Q: The starting design is a nanobody of 113 residues, and its target is the head-to-tail stopper from Bacillota, possibly a single domain of it.

Target: MLTNASCTLYLAEKDRYRRLTAEAVHWEDTRGANVNKTGSTAVDSTTVYIPFSSLPSTALSEKVSGRDFIIRGIVEDDPETVPIRDIVAGHEAFTVTSVKKCDYGSPWMQHWEVGAK

Starting design: QVQLQESGGGLVQAGGSLRLSCAASGNLSSFFIMGWYRQAPGKEREFVAAIIRSGGTNYADSVKGRFTISRDNAKNTVYLQMNSLKPEDTAVYYCASASDGYWGQGTQVTVSS

The two are predicted to dock like this:
Amino acid sequence: MLTNASCTLYLAEKDRYRRLTAEAVHWEDTRGANVNKTGSTAVDSTTVYIPFSSLPSTALSEKVSGRDFIIRGIVEDDPETVPIRDIVAGHEAFTVTSVKKCDYGSPWMQHWEVGAK
Amino acid sequence: QVQLQESGGGLVQAGGSLRLSCAASGNLSSFFIMGWYRQAPGKEREFVAAIIRSGGTNYADSVKGRFTISRDNAKNTVYLQMNSLKPEDTAVYYCASASDGYWGQGTQVTVSS
């Protein structure tokens, strides 16, 4: 799989958060506004394709809580010492809305599809 | 529900070429990864080629340099151009969507020596 980014996931676990990172993902933004002449648009949603080599087939749950976040890039903030709301406020964070395990085909084709907005 | 239908198979002499097509009944642009697999009699189904929506490709070593995968999202079609065919390329060729586990019915390719 061709990749273009890294990402950081903050996964809610009861009253805590767990941080996961993936060094090689394919990040696709969906824009809801016309591109102005400066080329700038607001990002409405994203789909992140994470090969199993970057996050194994056991790393995520397809049950979506609505409390999980994904951020483009590697974010070092530890949710045990930095409140999650401050992490989210300090970055362009997307709330995870769907997780799909795509474990069909060859290993190169196998991946997670994470939808977020 | 999406259906995948392969076509373009047939009998060809060694060294010849064939172009396989995979028509999708749904919106092909919604499939992140599309691929081709093949299965020879008495063998396991094996990976041939894959293409992602942005155009990136990956090939099995046995076909690299001879086969080219492409996609035309406007025509809802994935192609496999097969050049320099060898008798060992004889198989049923299947189109597949990696994201959803959909498979076509297969098309027979037979390469005579």
């Amino acid at each position: 799989m061709l990749t273009n980014a890294s990402c950081t996931l903050y996964l809610a676990e009861k009253d805590r958060y767990r941080r996961l990172t993936a060094e090689a993902v394919h990040w696709e933004d969906t824009r809801g506004a016309n591109v102005n002449k400066t080329g700038s648009t607001a990002v409405d949603s994203t789909t992140v394709y994470i090969p199993f080599s970057s996050l194994p087939s056991t790393a995520l749950s397809e049950k979506v809580s609505g409390r999980d976040f994904i951020i483009r890039g590697i974010v070092e903030d530890d949710p045990e010492t930095v409140p999650i709301r401050d992490i989210v406020a300090g970055h362009e964070a997307f709330t995870v809305t769907s997780v799909k395990k795509c474990d069909y085909g060859s290993p190169w084709m196998q991946h997670w599809e994470v939808g977020a907005k | 529900q999406v259906q995948l239908q392969e076509s373009g198979g047939g009998l060809v002499q060694a060294g010849g070429s064939l172009r396989l097509s995979c028509a999708a009944s749904g919106n092909l642009s919604s499939f992140f990864i599309m691929g081709w697999y093949r299965q020879a009699p008495g063998k396991e189904r094996e990976f041939v080629a894959a293409i992602i929506r942005s155009g990136g490709t990956n090939y099995a070593d046995s076909v690299k340099g001879r086969f080219t995968i492409s996609r035309d999202n406007a025509k809802n079609t994935v192609y496999l151009q097969m050049n320099s065919l060898k008798p060992e390329d004889t198989a049923v060729y299947y189109c597949a969507s990696a994201s959803d586990g959909y498979w076509g019915q297969g098309t027979q390719v037979t390469v005579s020596s």

How does the nanobody sit on the target?

A: All structures and outcomes here are computed, with a model scoring each interface, and none is measured. Positions run sequentially along each chain, without antibody numbering.

The target's helical W108 and M109 lie against binder residues I33 of CDR1, A50, I52 and N58 of CDR2, and Y37 and F47 of the framework. The binder's F32 rests on target M1, H26 and Y49. Among the polar contacts, binder R53 forms a salt bridge with target E28, while in CDR3, S99 hydrogen-bonds to target E113 and D100 pairs with target K100.

Q: What does S to R at position 54, in CDR2, do?

A: The design is about level by the score, so the starting design remains the parent, the one on which replacements are made. Serine only grazes target H26, whereas the longer arginine lies against it, but the added contact brings no predicted benefit.

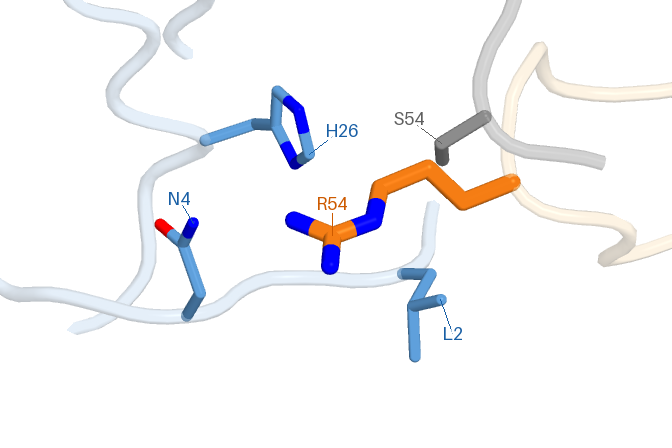
S to R at position 54 with target L2, N4 and H26, showing the old side chain in gray, the new in orange and target residues in blue. Dashes in these pictures mark polar contacts in a single prediction; the discussion ignores those that don't recur across predictions.

Q: What about S to K at position 99 with D to Y at position 100, both in CDR3?

A: This pair is expected to enhance affinity, and the design becomes the parent. K99 forms a salt bridge with target E113, where serine made a hydrogen bond, and lies along target K100 and C102. Y100 gives up the aspartate's salt bridge and only brushes target Y104. Binder A98 also gains contact with target C102 and backbone hydrogen bonds to D103 and Y104. The loop seems better seated, though neither replacement can be credited alone.

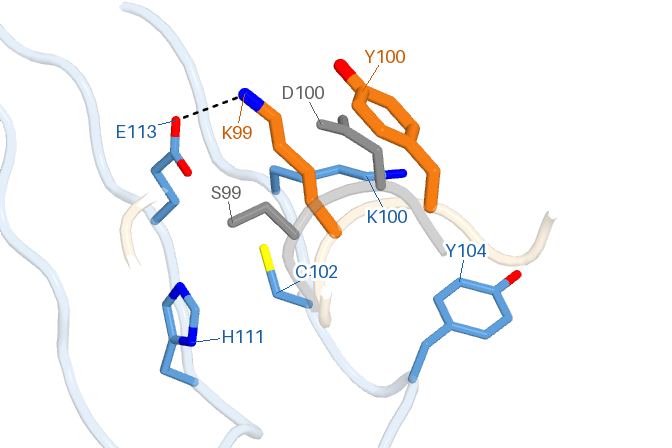
S to K at position 99 and D to Y at position 100, with target K100, C102, Y104 and E113.

Q: And F to Y at position 32, in CDR1, with T to I at position 57, in CDR2?

A: That design is inferior by the score and is set aside. Tyrosine meets the same target residues as the parent's phenylalanine, M1, H26, Y49 and H111, and position 57 still hardly reaches target W108. These unchanged contacts do not explain the decline.

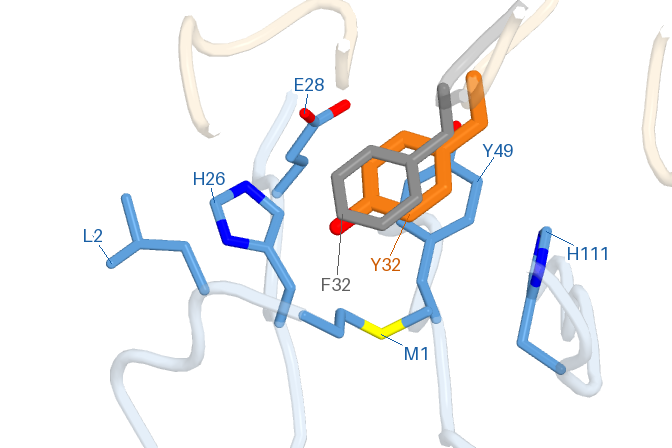
F to Y at position 32, with target M1, H26, Y49 and H111.

Q: How does N to H at position 58, in CDR2, fare?

A: Predicted affinity is essentially unchanged, and the parent keeps asparagine. Both side chains rest on target W108, and binder I33 picks up a contact there too. Histidine appears to be tolerated beside the tryptophan without offering an advantage.

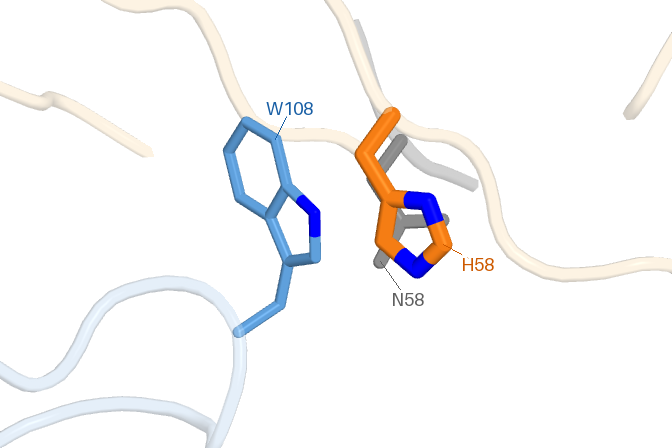
N to H at position 58, beside target W108.

Q: Suppose F to Y at position 32 comes with G to F at position 101, in CDR3?

A: The combination is expected to reduce affinity, so the parent stands. F101 settles against target Y104, which glycine scarcely reached, and binder I33 gains target W108, but Y32 loses target M1. Both designs containing Y32 fall behind, suggesting that its hydroxyl is unwelcome, although neither isolates it.

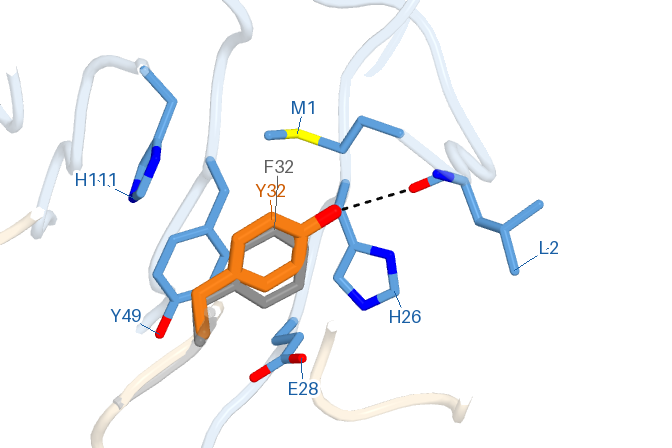
F to Y at position 32, shown among target M1, H26, Y49 and H111.

Q: What follows from I to V at position 33, in CDR1, and R to K at position 53, in CDR2?

A: The design is superior by the score, and both replacements carry forward. Valine retains the contact with target M109, and lysine retains the salt bridge to target E28 and the hydrogen bond to Y49. Smaller side chains of similar chemistry may fit more easily, but the contacts do not reveal which replacement matters.

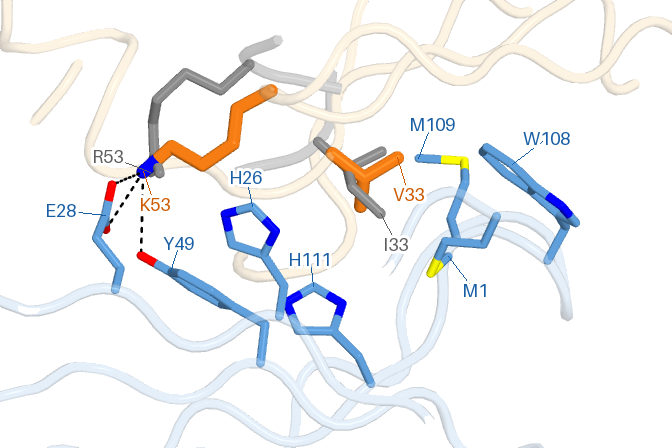
I to V at position 33 and R to K at position 53, with target E28, Y49 and M109.

Q: What about F to L at position 32 alone?

A: It is inferior by the score, and phenylalanine stays. Leucine still reaches target M1, H26, Y49 and H111. Since this patch is rich in aromatic rings, a flat phenyl ring probably complements it better than a branched aliphatic group does.

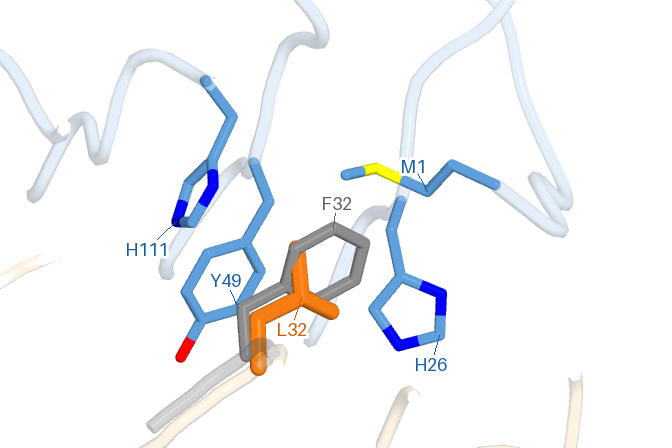
F to L at position 32, with target M1, H26, Y49 and H111.

Q: And S to R at position 97, in CDR3?

A: This is expected to reduce affinity greatly and is not kept. Serine has only glancing contact with target Y104 and M109, yet with arginine the binder cannot be placed reliably. There may be no room for a long, charged side chain at the base of the loop.

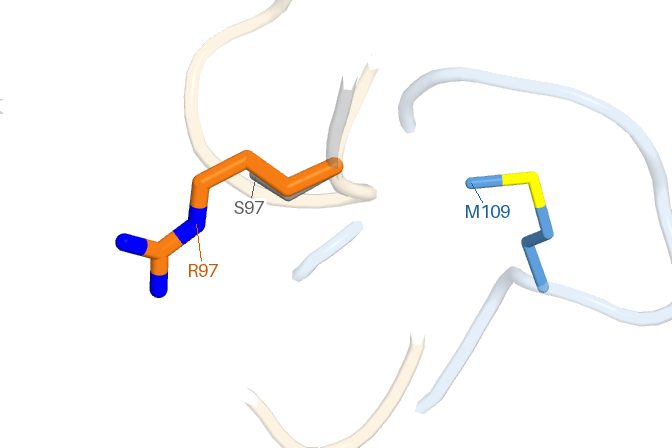
S to R at position 97, with target M109.

Q: What happens with G to Y at position 55, in CDR2?

A: The design is inferior to the parent by the score and is dropped. Glycine has no consistent target contact, while tyrosine reaches target L2. Glycine permits backbone angles that other residues resist, so the new contact may come at a cost to the loop's shape.

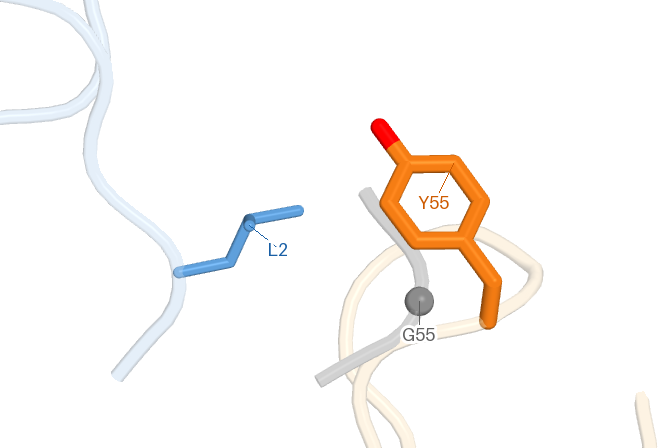
G to Y at position 55, with target L2.

Q: How about I to V at position 52, in CDR2, together with S to R at position 97?

A: By the score this is far inferior, leaving the parent in place. The parent's I52 touches target M1, L2 and W108, but the new design has no dependable arrangement to compare. R97 alone produces a similar result, so valine's own effect is unknown.

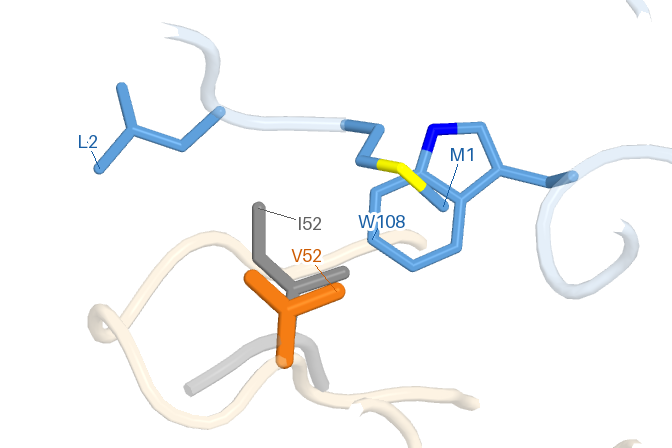
I to V at position 52, with target M1, L2 and W108.

Q: What does A to F at position 50, in CDR2, bring?

A: It is expected to reduce affinity sharply, so alanine remains. Phenylalanine touches target W108 and M109 just as alanine does, and binder Y37 gains contacts with target S106. However, binder I52 and N58 both lose W108. The bulky ring probably pushes the tryptophan away from its other partners.

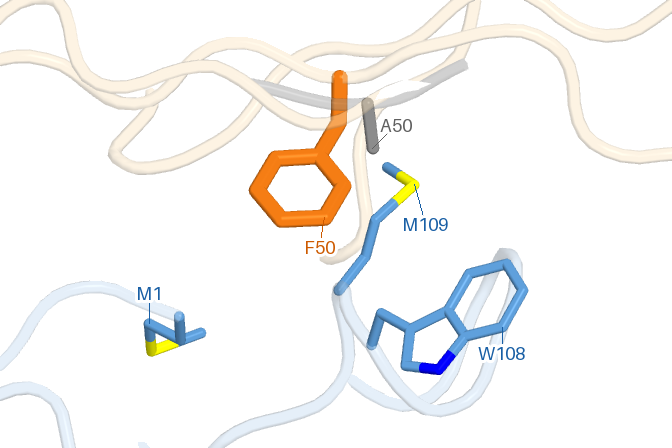
A to F at position 50, with target M1, W108 and M109.

Q: And F to V at position 32 with G to W at position 55?

A: That design is far inferior by the score and is discarded. No trustworthy placement emerges, so its contacts cannot be read. It removes the ring facing target M1, H26, Y49 and H111 and also replaces a flexible glycine. Earlier replacements at each position were unfavorable, so either or both could be responsible.

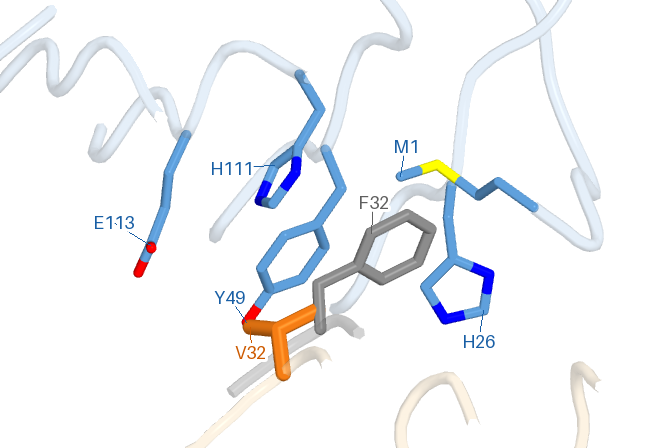
F to V at position 32, with target M1, H26, Y49 and H111.

Q: What about G to D at position 56, in CDR2?

A: This replacement is expected to enhance affinity and joins the parent. Glycine only skims target L2 and W108. Aspartate lies against target M1 and L2 and hydrogen-bonds to the L2 backbone, while binder I52 loses its L2 contact. A short hydrogen-bond acceptor plausibly helps hold the target's N-terminal segment.

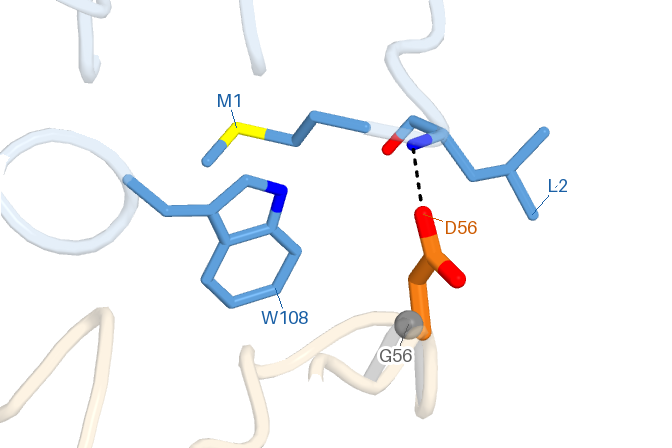
G to D at position 56, with target M1, L2 and W108.

Q: How do I to E at position 51, in CDR2, and A to F at position 98, in CDR3, fare together?

A: The design is far inferior by the score, and neither is retained. Its position on the target is uncertain. In the parent, I51 hardly meets target W108, while A98 fits against target C102 and M109 and pairs with the backbone of D103 and Y104. A large ring could disrupt that pairing, or glutamate could put a charge into the nanobody's core; the two effects cannot be separated.

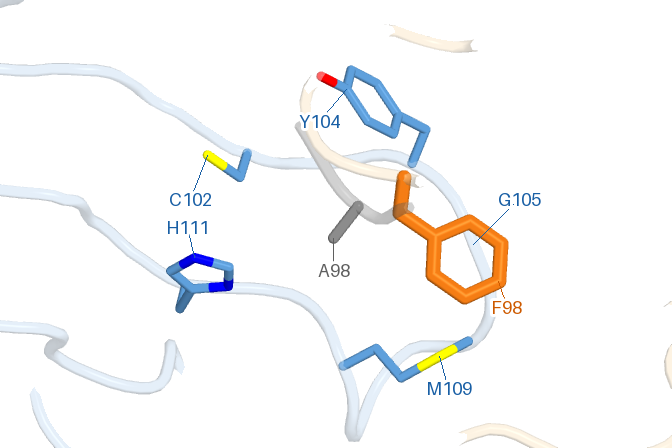
A to F at position 98, with target C102, Y104 and M109.

Q: What does T to A at position 57 do?

A: It is superior by the score, and this design becomes the parent. Neither side chain does more than graze target W108, and the changes appear elsewhere: binder K53 gains target H26, binder S54 gains target L2, and binder K99 loses target K100. The benefit is probably indirect, with a smaller residue letting CDR2 settle differently.

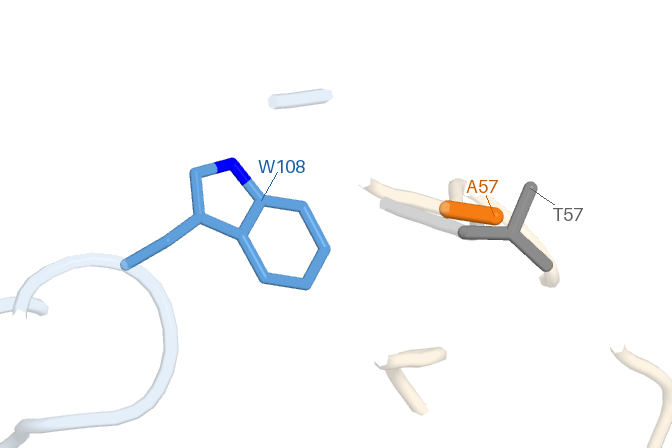
T to A at position 57, with target W108.

Q: And K to L at position 99?

A: Leucine is expected to reduce affinity substantially, so lysine stays. It touches target K100 and C102 but cannot form the salt bridge to E113. Farther away, binder K53 loses its packing against target H26 and Y49, and binder S54 loses a hydrogen bond to the target's L2 backbone. The charge pair may therefore help orient the whole binder.

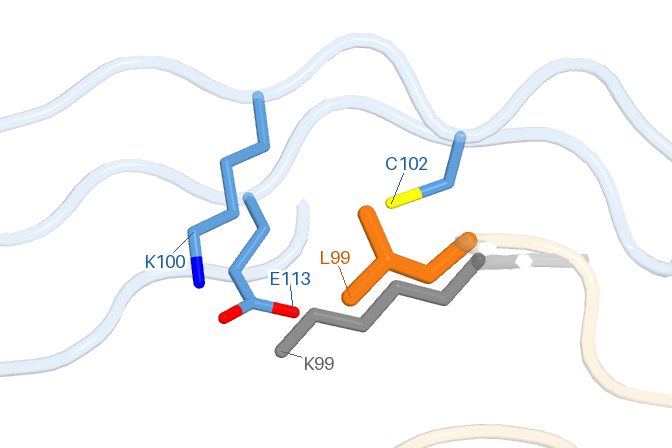
K to L at position 99, with target K100, C102 and E113.

Q: What about S to T at position 29, in CDR1, with N to I at position 58?

A: The result is far inferior by the score, and the parent is unchanged. Position 29 remains at the edge of target Y49, and isoleucine keeps the contact with target W108. Binder Y37 gains a hydrogen bond to target S106 and binder I52 regains target L2, but binder F47 leaves target S106 and M109, and binder K53 leaves target H26. A branched residue at 58 might disturb the neighboring framework, though its effect is not isolated.

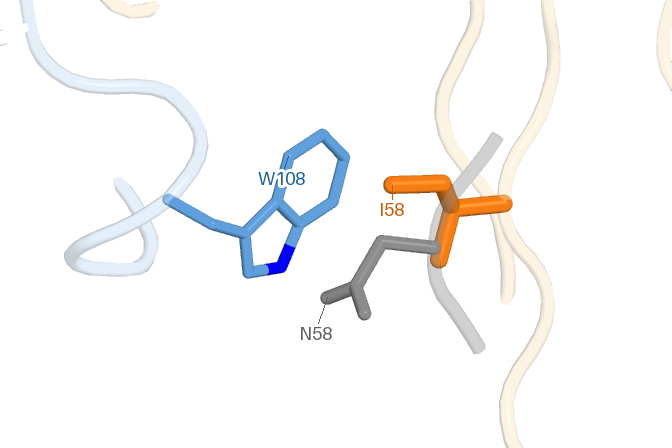
N to I at position 58, with target W108.

Q: Which design comes out best overall?

A: It is the one carrying V33, K53, D56, A57, K99 and Y100. It is far superior to the starting design by the score, and its interface is predicted with confidence.

Final design: QVQLQESGGGLVQAGGSLRLSCAASGNLSSFFVMGWYRQAPGKEREFVAAIIKSGDANYADSVKGRFTISRDNAKNTVYLQMNSLKPEDTAVYYCASAKYGYWGQGTQVTVSS

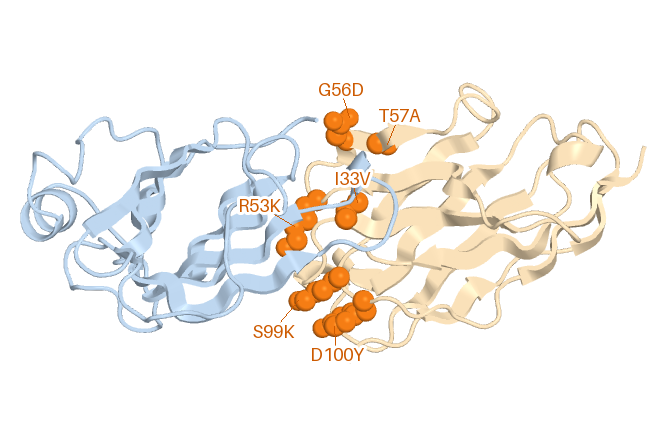
The whole final complex, with the target pale blue, the binder pale orange and side chains that differ from the start as orange spheres.

Q: What does this target want from a binder?

A: The predictions favor a close, mostly hydrophobic fit around target W108 and M109, supplied by binder V33, Y37, F47, A50, I52 and N58. They favor phenylalanine at 32 against the target's aromatic patch, and positive side chains at 53 and 99 facing target E28 and E113. Backbone recognition also features: aspartate at 56 bonds to target L2, with a small alanine preferred beside it at 57, and alanine at 98 pairs with target D103 and Y104.

The predictions disfavor bulk at 50, arginine at 97, an aromatic ring in place of G55, and leucine in place of F32 or K99. Extra contact alone is a poor guide here, since the favored design combines compact side chains with well-placed charges and hydrogen bonds.